The target is an LPS-assembly lipoprotein from Alphaproteobacteria: MWLFDRRTLLILTAAALTGCGFAPAYGPSGPAAQLLDGVTVDAPKTRDEQLLVQELETRLGRTDQGRFELGYVLSFAEKRMAVTADNITTRFNLVGTVEYALRNPDDGTVLTKGSVSSFTGYSTTSSTVATLASERDARRRLATILADQIVTRLIAASPGLPE

The starting binder is an antibody Fv: VH: EVQLVQSGAEVKKPGESLKISCKGSGYDFTRRSIGWVRQMPGKGLEWMGMISLHNMSTRYSPSFQGQVTISADKSITTAYLQWSSLKASDTAMYYCARLPFGYRGGEGTPWGQGTLVTVSS VL: DIVMTQTPLSSPVTLGQPASISCRSSQSNTDPLVPFVISWLQQRPGQPPRLLIYKDDPGASGVPDRFSGSGAGTDFTLKISRVEAEDVGVYYCMQNREGLATFGGGTKVEIK

Predicted starting complex, target first:
């Protein structure tokens, strides 16, 4: 559908109430529409990467024939935040960093790239099972935050992507 | 079926110009890259360069930069390899190909049948 | 430039026996954001090359199970578990990064 078709023009006119500087990201002809069901995310190799990929695919859709490929380098690191007088750690922060690149699979070029980081925390308890559950939950929450940041960055870069 | 079909064999003299072609079939070729490979008689494969049909940009191997021109016509899904002045050392088989890029690329990577170029006085 | 060094230059093999072809790259595959993927090509006598293995997988339908690729870092291997008469030809390793492909020197596989 052309941007200057009568139907496309009506959509753009309706968006004027929200400002002309930012078209709806998922509109029929919006620049971010290419990302929806258009990105093949690189296969994960670790459990943390599986969490990240799952959250990315939830937001972008899942395709194995995308017009774009999304690569990433994920790093989670634990930092001790609270320690008892007996040198027992009672709280950890999980710090996560993702370097990412959106690629054109047909010529191997990098279309946009960036870095996102965030953190979550969890506490240790007297139970080893409860502590492991808290750690797993913290890793999942961190993957969610990082995936949201990546998708936000991709949407912001979408006006410069090839058609 | 995805195919690359090349123009026929050429017999030329040194100093002559030449333009050979590689036609792709299928609508996906308008967004695809086409590369050129030289194989000198009895020798291995050499990458010459490629053209990205989505933005018409070219990349040349350093050995071939300035020696040949790679171009394309998107409307007929055809890539070209061109010499302004042939040398006897240009005698070789020339292939066009779509090579895989990224982690997803095994399917749809055809090679042309080859174009034999013979340059002799 | 990534240089691909391929050995052996020639591999005469008895029918039904295995063959192994090695390829070493001058640079390690260290940047997962910009893929450094190894491919293997087969060129039968008088024919154009064809993609045999892409990364660790068959490059096209119709590639027999006896062909497999492996490797990481700088060292890569193509294996033919049981060589058949139709496998005669020259095999090339190849890398392609950002449109700058390079080939190994080739390994001629022949029946002894």
């Amino acid at each position: 559908m052309w941007l200057f078709d009568r139907r496309t023009l009506l959509i753009l006119t309706a968006a004027a109430l929200t400002g002309c500087g930012f078209a709806p990201a998922y509109g029929p002809s919006g620049p971010a529409a290419q990302l929806l069901d258009g990105v093949t995310v690189d296969a994960p190799k670790t459990r943390d990467e599986q969490l990240l990929v799952q959250e990315l695919e939830t937001r972008l859709g899942r395709t194995d024939q995308g017009r774009f490929e999304l690569g990433y380098v994920l790093s989670f690191a634990e930092k001790r935040m609270a320690v008892t007088a007996d040198n027992i750690t009672t709280r950890f922060n999980l710090v996560g960093t993702v370097e990412y690149a959106l690629r054109n699979p047909d010529d191997g070029t990098v279309l946009t790239k960036g870095s996102v980081s965030s953190f979550t925390g969890y506490s240790t308890t007297s139970s080893t099972v409860a502590t492991l559950a808290s750690e797993r939950d913290a890793r999942r929450r961190l993957a969610t935050i990082l995936a949201d940041q990546i998708v936000t960055r991709l949407i912001a870069a979408s006006p410069g992507l090839p058609e | 079926e995805v195919q690359l079909v090349q123009s026929g064999a050429e017999v030329k003299k040194p100093g002559e110009s030449l333009k050979i072609s590689c036609k792709g079939s299928g609508y996906d070729f308008t967004r695809r890259s086409i590369g050129w490979v030289r194989q000198m008689p009895g020798k291995g494969l050499e990458w010459m360069g490629m053209i990205s049909l989505h933005n018409m940009s070219t990349r040349y191997s350093p050995s071939f930069q300035g020696q040949v021109t790679i171009s394309a016509d998107k409307s007929i899904t055809t890539a070209y390899l061109q010499w302004s002045s042939l040398k006897a050392s240009d005698t070789a088989m020339y292939y066009c190909a779509r090579l895989p890029f990224g982690y997803r690329g095994g399917e749809g990577t055809p090679w042309g049948q080859g174009t034999l170029v013979t340059v002799s006085s | 430039d990534i240089v691909m060094t391929q050995t052996p230059l020639s591999s005469p093999v008895t029918l039904g026996q295995p063959a192994s072809i090695s390829c070493r790259s001058s640079q390690s595959n260290t940047d997962p954001l910009v893929p450094f993927v190894i491919s293997w090509l087969q060129q039968r006598p008088g024919q154009p090359p064809r993609l045999l293995i892409y990364k660790d997988d068959p490059g096209a339908s119709g590639v027999p199970d006896r062909f497999s690729g492996s490797g990481a870092g700088t060292d890569f291997t193509l294996k033919i578990s049981r060589v058949e008469a139709e496998d005669v030809g020259v095999y090339y390793c190849m890398q392609n990064r950002e449109g700058l492909a390079t080939f190994g020197g080739g390994t001629k596989v022949e029946i002894k």

The site centres on the target's acidic loop around D106 and D107 and the neighbouring strands carrying Y72, V73 and A101. Binder residues are marked VH or VL, and unmarked residues belong to the target. Numbering runs sequentially along each chain. All structures and outcomes here are computed, not measured.

Problem: What follows from G to E at position 102 of VH and L to N at position 33 of VL?

Solution: This is expected to hurt badly, so the start remains the working design. VL L33, in CDR-L1, nestles against Y72, V73, E99, Y100 and A101, while VH G102, in CDR-H3, grazes E69. The mutant has no reliable pose, but asparagine may lose hydrophobic packing and glutamate may repel E69.

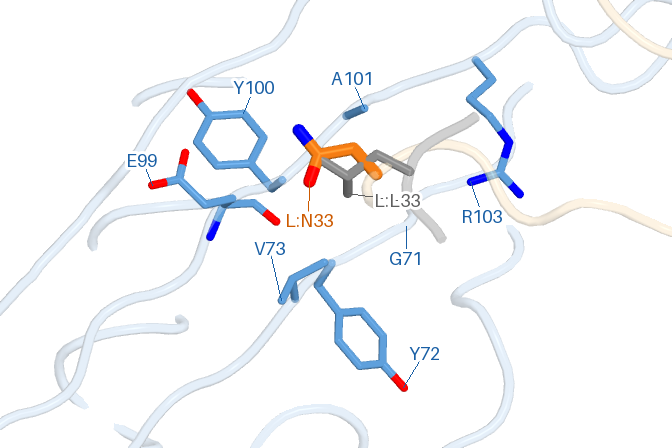
VL L33 (gray) becomes N (orange) beside target Y72, V73 and A101 (blue). Each close-up shows one of several predicted models, with close polar atoms joined by dashes; some don't hold up in repeat predictions, and the text doesn't count them.

Problem: How does VH take R to K at position 31, R to Q at position 32 and R to E at position 59?

Solution: The trio is expected to hurt. VH R32, in CDR-H1, forms a salt bridge with D106, VH R31 lies near the like-charged R67, and VH R59 has no stable partner. The mutant's placement is uncertain, though losing positive charge plausibly suits this acidic loop poorly.

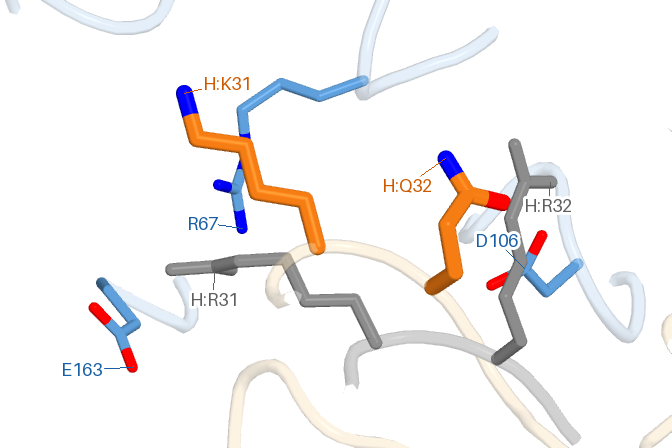
VH R31 becomes K and VH R32 becomes Q, with target R67 and D106.

Problem: What about R to H at position 32 and F to M at position 101, both in VH?

Solution: Little difference is expected, and the working design stays. Histidine rests against D106 without the salt bridge, and methionine keeps phenylalanine's contact with D107 but not G108. The remaining packing may be enough.

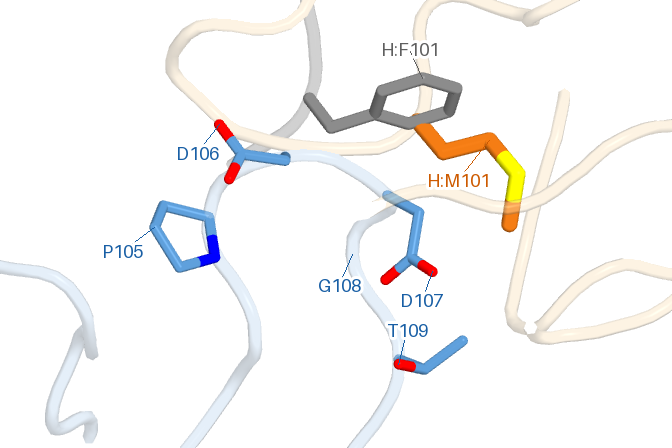
VH F101 becomes M beside target D107 and G108.

Problem: Suppose VL receives L to W at position 33 and G to Y at position 99?

Solution: Predicted binding suffers. VL L33 fits against the strands, and VL G99, in CDR-L3, just reaches D107. No dependable pose emerges, so crowding by the larger rings is only a possibility.

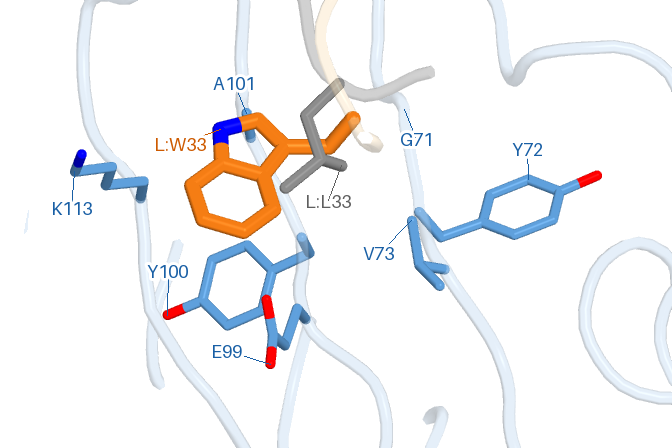
VL L33 becomes W near target Y72, V73 and A101.

Problem: What comes of G to R at position 102 of VH and V to Y at position 34 of VL?

Solution: These are expected to help greatly, and the mutant becomes the working design. Both old residues only skim the target. VH R102 now lies against E69 and P105 and forms a salt bridge with E69, despite the positive R103 nearby. VL Y34 covers V110 and hydrogen-bonds to K113. Longer side chains seem to reach unused partners, though their shares of the gain cannot be separated.

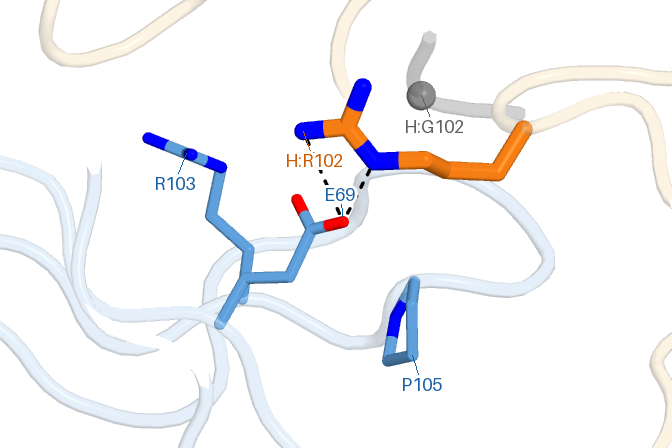
VH G102 becomes R near target E69, R103 and P105, with the old binder overlaid on the new pose.

Problem: How do R to G at position 104 of VH and L to W at position 33 of VL fare?

Solution: They are expected to hurt severely. The mutant cannot be placed reliably. Since VH R104 has no lasting contact in the working design, suspicion falls on tryptophan, which may be too bulky for leucine's place on the strands.

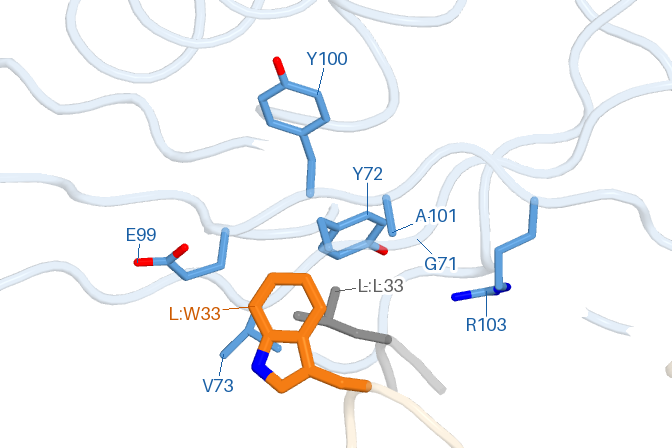
VL L33 becomes W beside target Y72, Y100 and R103.

Problem: What if VL takes P to E at position 32 and Y to F at position 34?

Solution: A large loss is predicted. VL P32 contacts V73 and makes a backbone hydrogen bond to R103, whereas glutamate only brushes V73. Phenylalanine still covers V110 and reaches A101, but lacks the hydroxyl for bonding to K113. Either loss could matter.

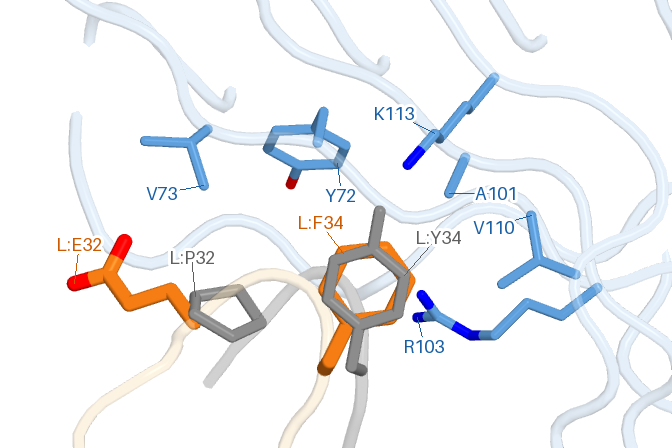
VL P32 becomes E and VL Y34 becomes F near target V73, V110 and K113.

Problem: What is the effect of P to Y at position 100 of VH and E to D at position 98 of VL?

Solution: The pair is expected to help and is carried forward. VH position 100 touches the target only lightly either way. VL E98 merely skirts the loop, but VL D98 sits against V110, hydrogen-bonds to its backbone and adds a backbone-to-backbone bond with G108. The shorter acid may fit more neatly, although VH R31 also gains hydrogen bonds to R67 and N104.

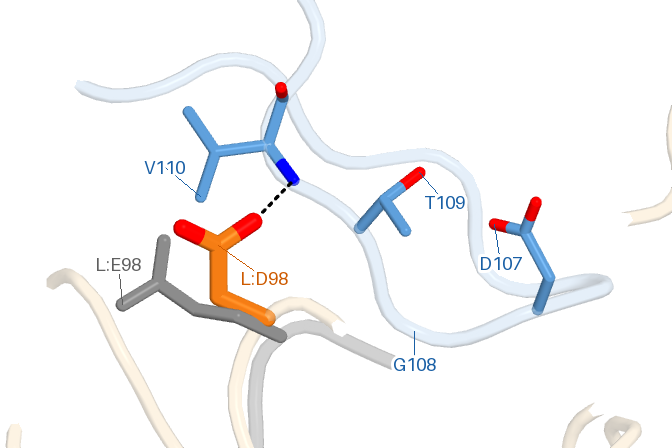
VL E98 becomes D beside target G108 and V110.

Problem: And Y to V at position 34 with D to E at position 98, both in VL?

Solution: Restoring these starting residues is expected to hurt sharply. The hydrogen bonds to K113, G108 and V110 disappear, leaving glancing contacts. This suggests that at least one of the two VL replacements contributes to the earlier gains.

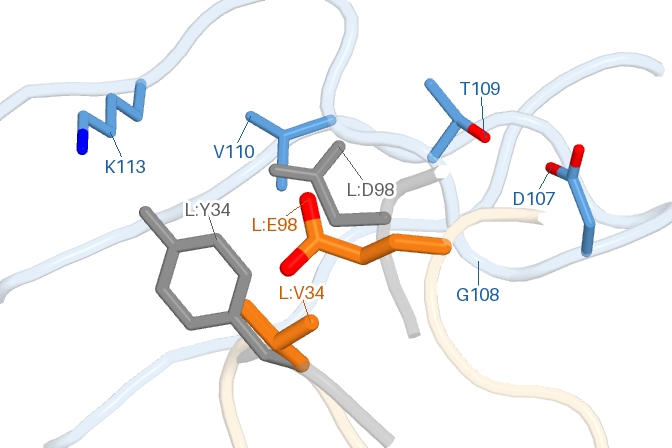
VL Y34 becomes V and VL D98 becomes E near target G108, V110 and K113.

Problem: What happens with H to M at position 54 of VH, plus V to T at position 37 and I to L at position 38 of VL?

Solution: Together they are expected to help, and all three join the working design. Methionine, in CDR-H2, meets P162 as histidine does, and neither VL position has a stable contact before or after, so local contacts do not explain the gain. The effect may be indirect: VH R59 now reaches T109 and V110, and VH R98 forms a salt bridge with D106, while VH R31 loses contacts.

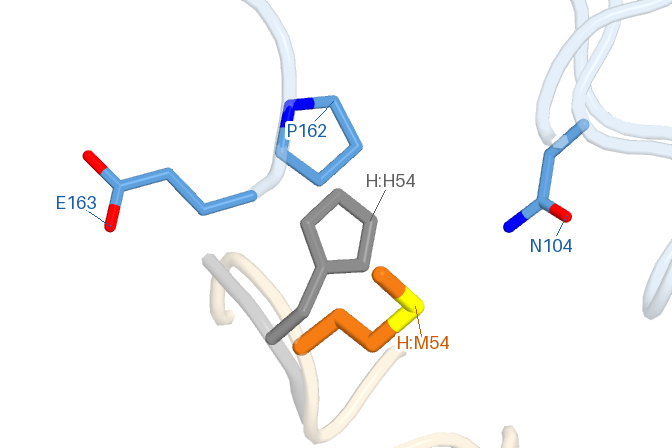
VH H54 becomes M near target N104 and P162, with the old binder overlaid on the new pose.

Problem: How about Y to R at position 100 of VH, with Y to N at position 34 and D to E at position 98 of VL?

Solution: This mutant is expected to hurt a great deal. VH R100 gains a salt bridge with D106, but VL N34 loses V110 and K113, and VL E98 trades the V110 hydrogen bond for contact with G108 and T109. The added charge pair apparently cannot compensate.

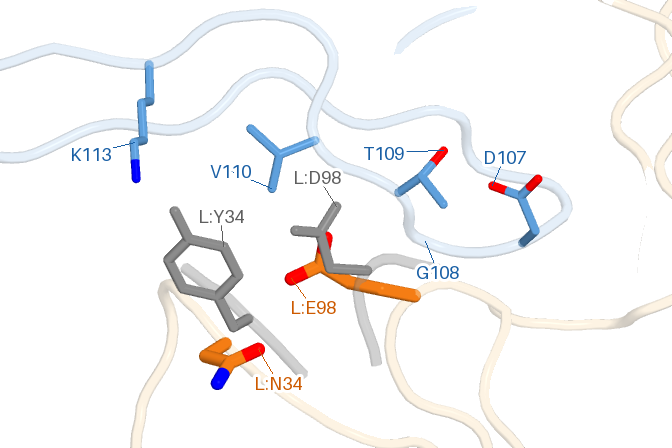
VL Y34 becomes N and VL D98 becomes E near target T109, V110 and K113.

Problem: Where do F to Y at position 101 of VH and G to Q at position 99 of VL lead?

Solution: Predicted binding drops steeply. Tyrosine keeps phenylalanine's loop contacts and glutamine adds a hydrogen bond to T109, so neither shows an obvious fault. However, VH R59 loses T109 and V110, and VH R98 loses D106. Perhaps the added bulk disturbs the fit around the loop.

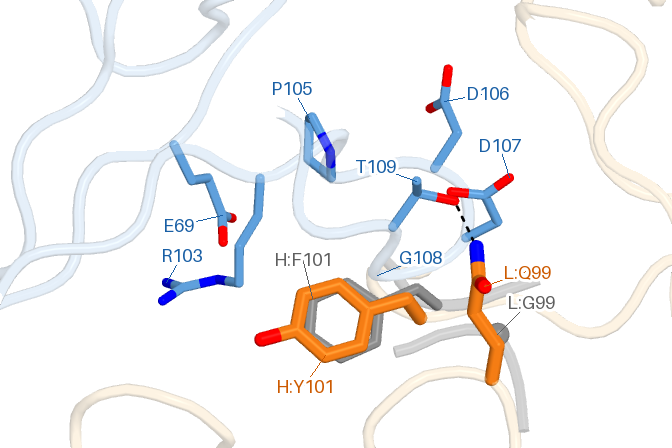
VH F101 becomes Y and VL G99 becomes Q around target P105, D107 and T109.

Problem: What do S to E at position 33 and F to T at position 101 do in VH?

Solution: They are expected to hurt heavily. VH S33 hydrogen-bonds to D107, and VH F101 spans P105, D107 and G108. Their replacements hardly reach the loop, and the pose moves. Glutamate probably repels D107, while threonine may be too small to stand in for the ring.

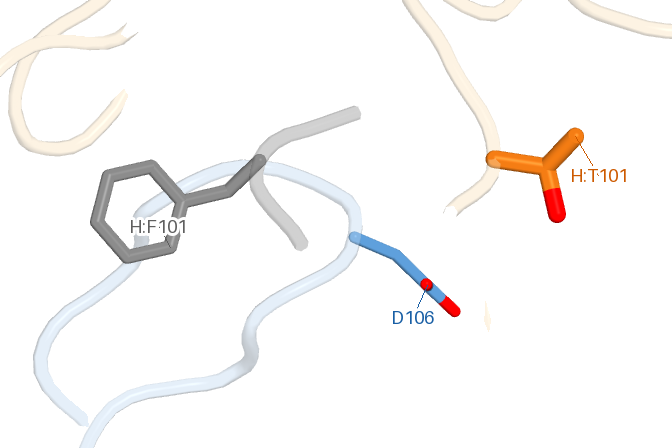
VH F101 becomes T near target D106, with the old binder overlaid on the new pose.

Problem: What results from F to R at position 101 of VH and L to T at position 33 of VL?

Solution: The expected harm is large. Arginine holds none of phenylalanine's loop contacts. Threonine retains Y72, Y100 and A101 but loses V73, E99 and the backbone bond to R103. Polar side chains seem poor substitutes at these packing positions.

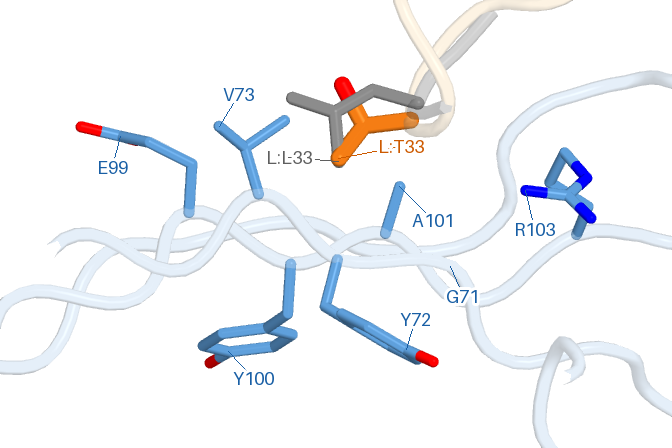
VL L33 becomes T beside target Y72, V73 and A101.

Problem: Suppose L to A at position 99 of VH accompanies Y to N at position 34 and D to E at position 98 of VL?

Solution: The combination is expected to hurt greatly. Alanine keeps leucine's contact with D107, whereas the VL replacements give up the hydrogen bonds to K113 and V110. The VL pair is the likelier cause, having also fared poorly alongside a different VH replacement.

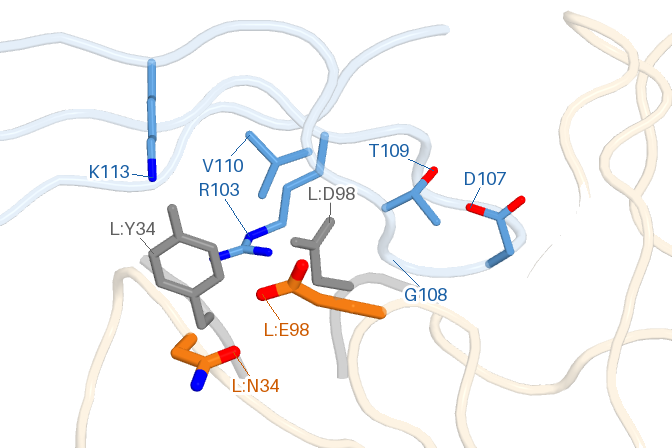
VL Y34 becomes N and VL D98 becomes E near target R103, V110 and K113.

Problem: How does VH respond to R to S at position 59, Y to K at position 100 and R to V at position 102?

Solution: These replacements are expected to hurt. Serine loses T109 and V110, lysine only grazes D106, and valine keeps P105 but cannot pair with E69. The reach and charge of the arginines are probably missed.

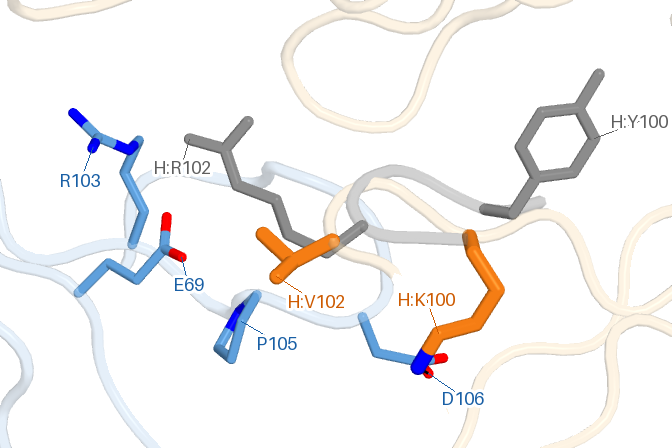
VH Y100 becomes K and VH R102 becomes V near target E69, P105 and D106.

Problem: What of R to H at position 32 of VH with G to L at position 99 of VL?

Solution: Modelled binding is hurt badly. Histidine touches D106 without the salt bridge, and leucine presses against D107 and T109, while VH R59 and VH R98 lose their loop contacts. Because the same histidine is tolerated in an earlier mutant, crowding by leucine seems likelier, although the backgrounds differ.

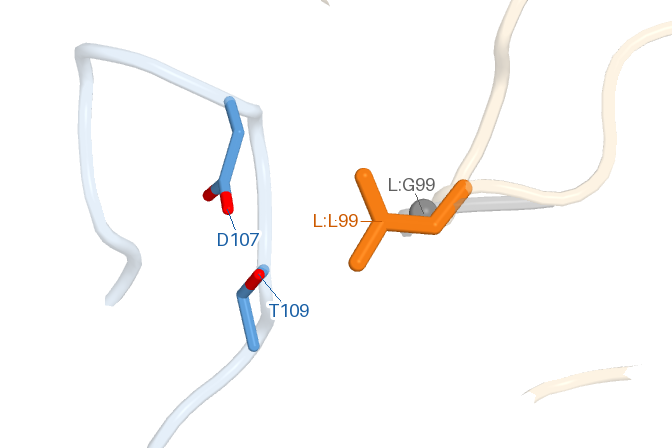
VL G99 becomes L beside target D107 and T109.

The best design overall, predicted to bind far better than the start, carries VH M54, VH Y100, VH R102, VL Y34, VL T37, VL L38 and VL D98: VH: EVQLVQSGAEVKKPGESLKISCKGSGYDFTRRSIGWVRQMPGKGLEWMGMISLMNMSTRYSPSFQGQVTISADKSITTAYLQWSSLKASDTAMYYCARLYFRYRGGEGTPWGQGTLVTVSS VL: DIVMTQTPLSSPVTLGQPASISCRSSQSNTDPLYPFTLSWLQQRPGQPPRLLIYKDDPGASGVPDRFSGSGAGTDFTLKISRVEAEDVGVYYCMQNRDGLATFGGGTKVEIK

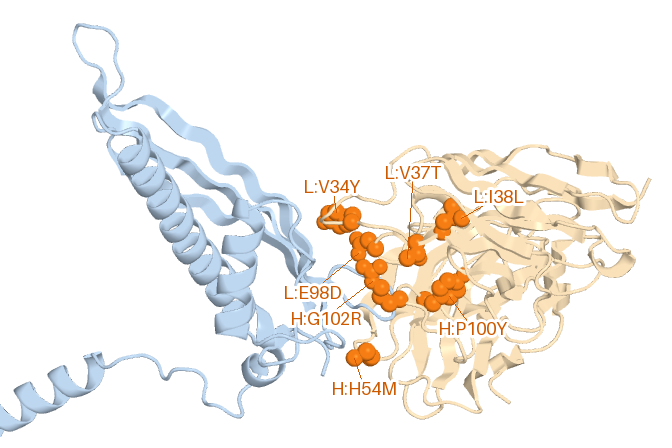
The final complex shows the target in pale blue, the binder in pale orange and the replaced side chains as orange spheres.

The predictions favor a binder that grips both the acidic loop and the adjacent strands. At the loop, they favor positive charge from VH R32 and VH R98 toward D106, the small hydroxyl of VH S33 toward D107, and a nonpolar side chain at VH position 101, where phenylalanine serves and methionine appears tolerable. The short acid VL D98 and the long VH R59 both bond to the backbone of V110. On the strands, they favor the medium-sized hydrophobic VL L33 beside VL P32, the ring and hydroxyl of VL Y34 reaching V110 and K113, and the positive VH R102 opposite E69.

They disfavor acids facing E69 or D107, polar or oversized residues at VL position 33, losing the tyrosine at VL position 34, and bulky replacements for VL G99. Every mutant combines replacements, so each single-position preference remains an inference.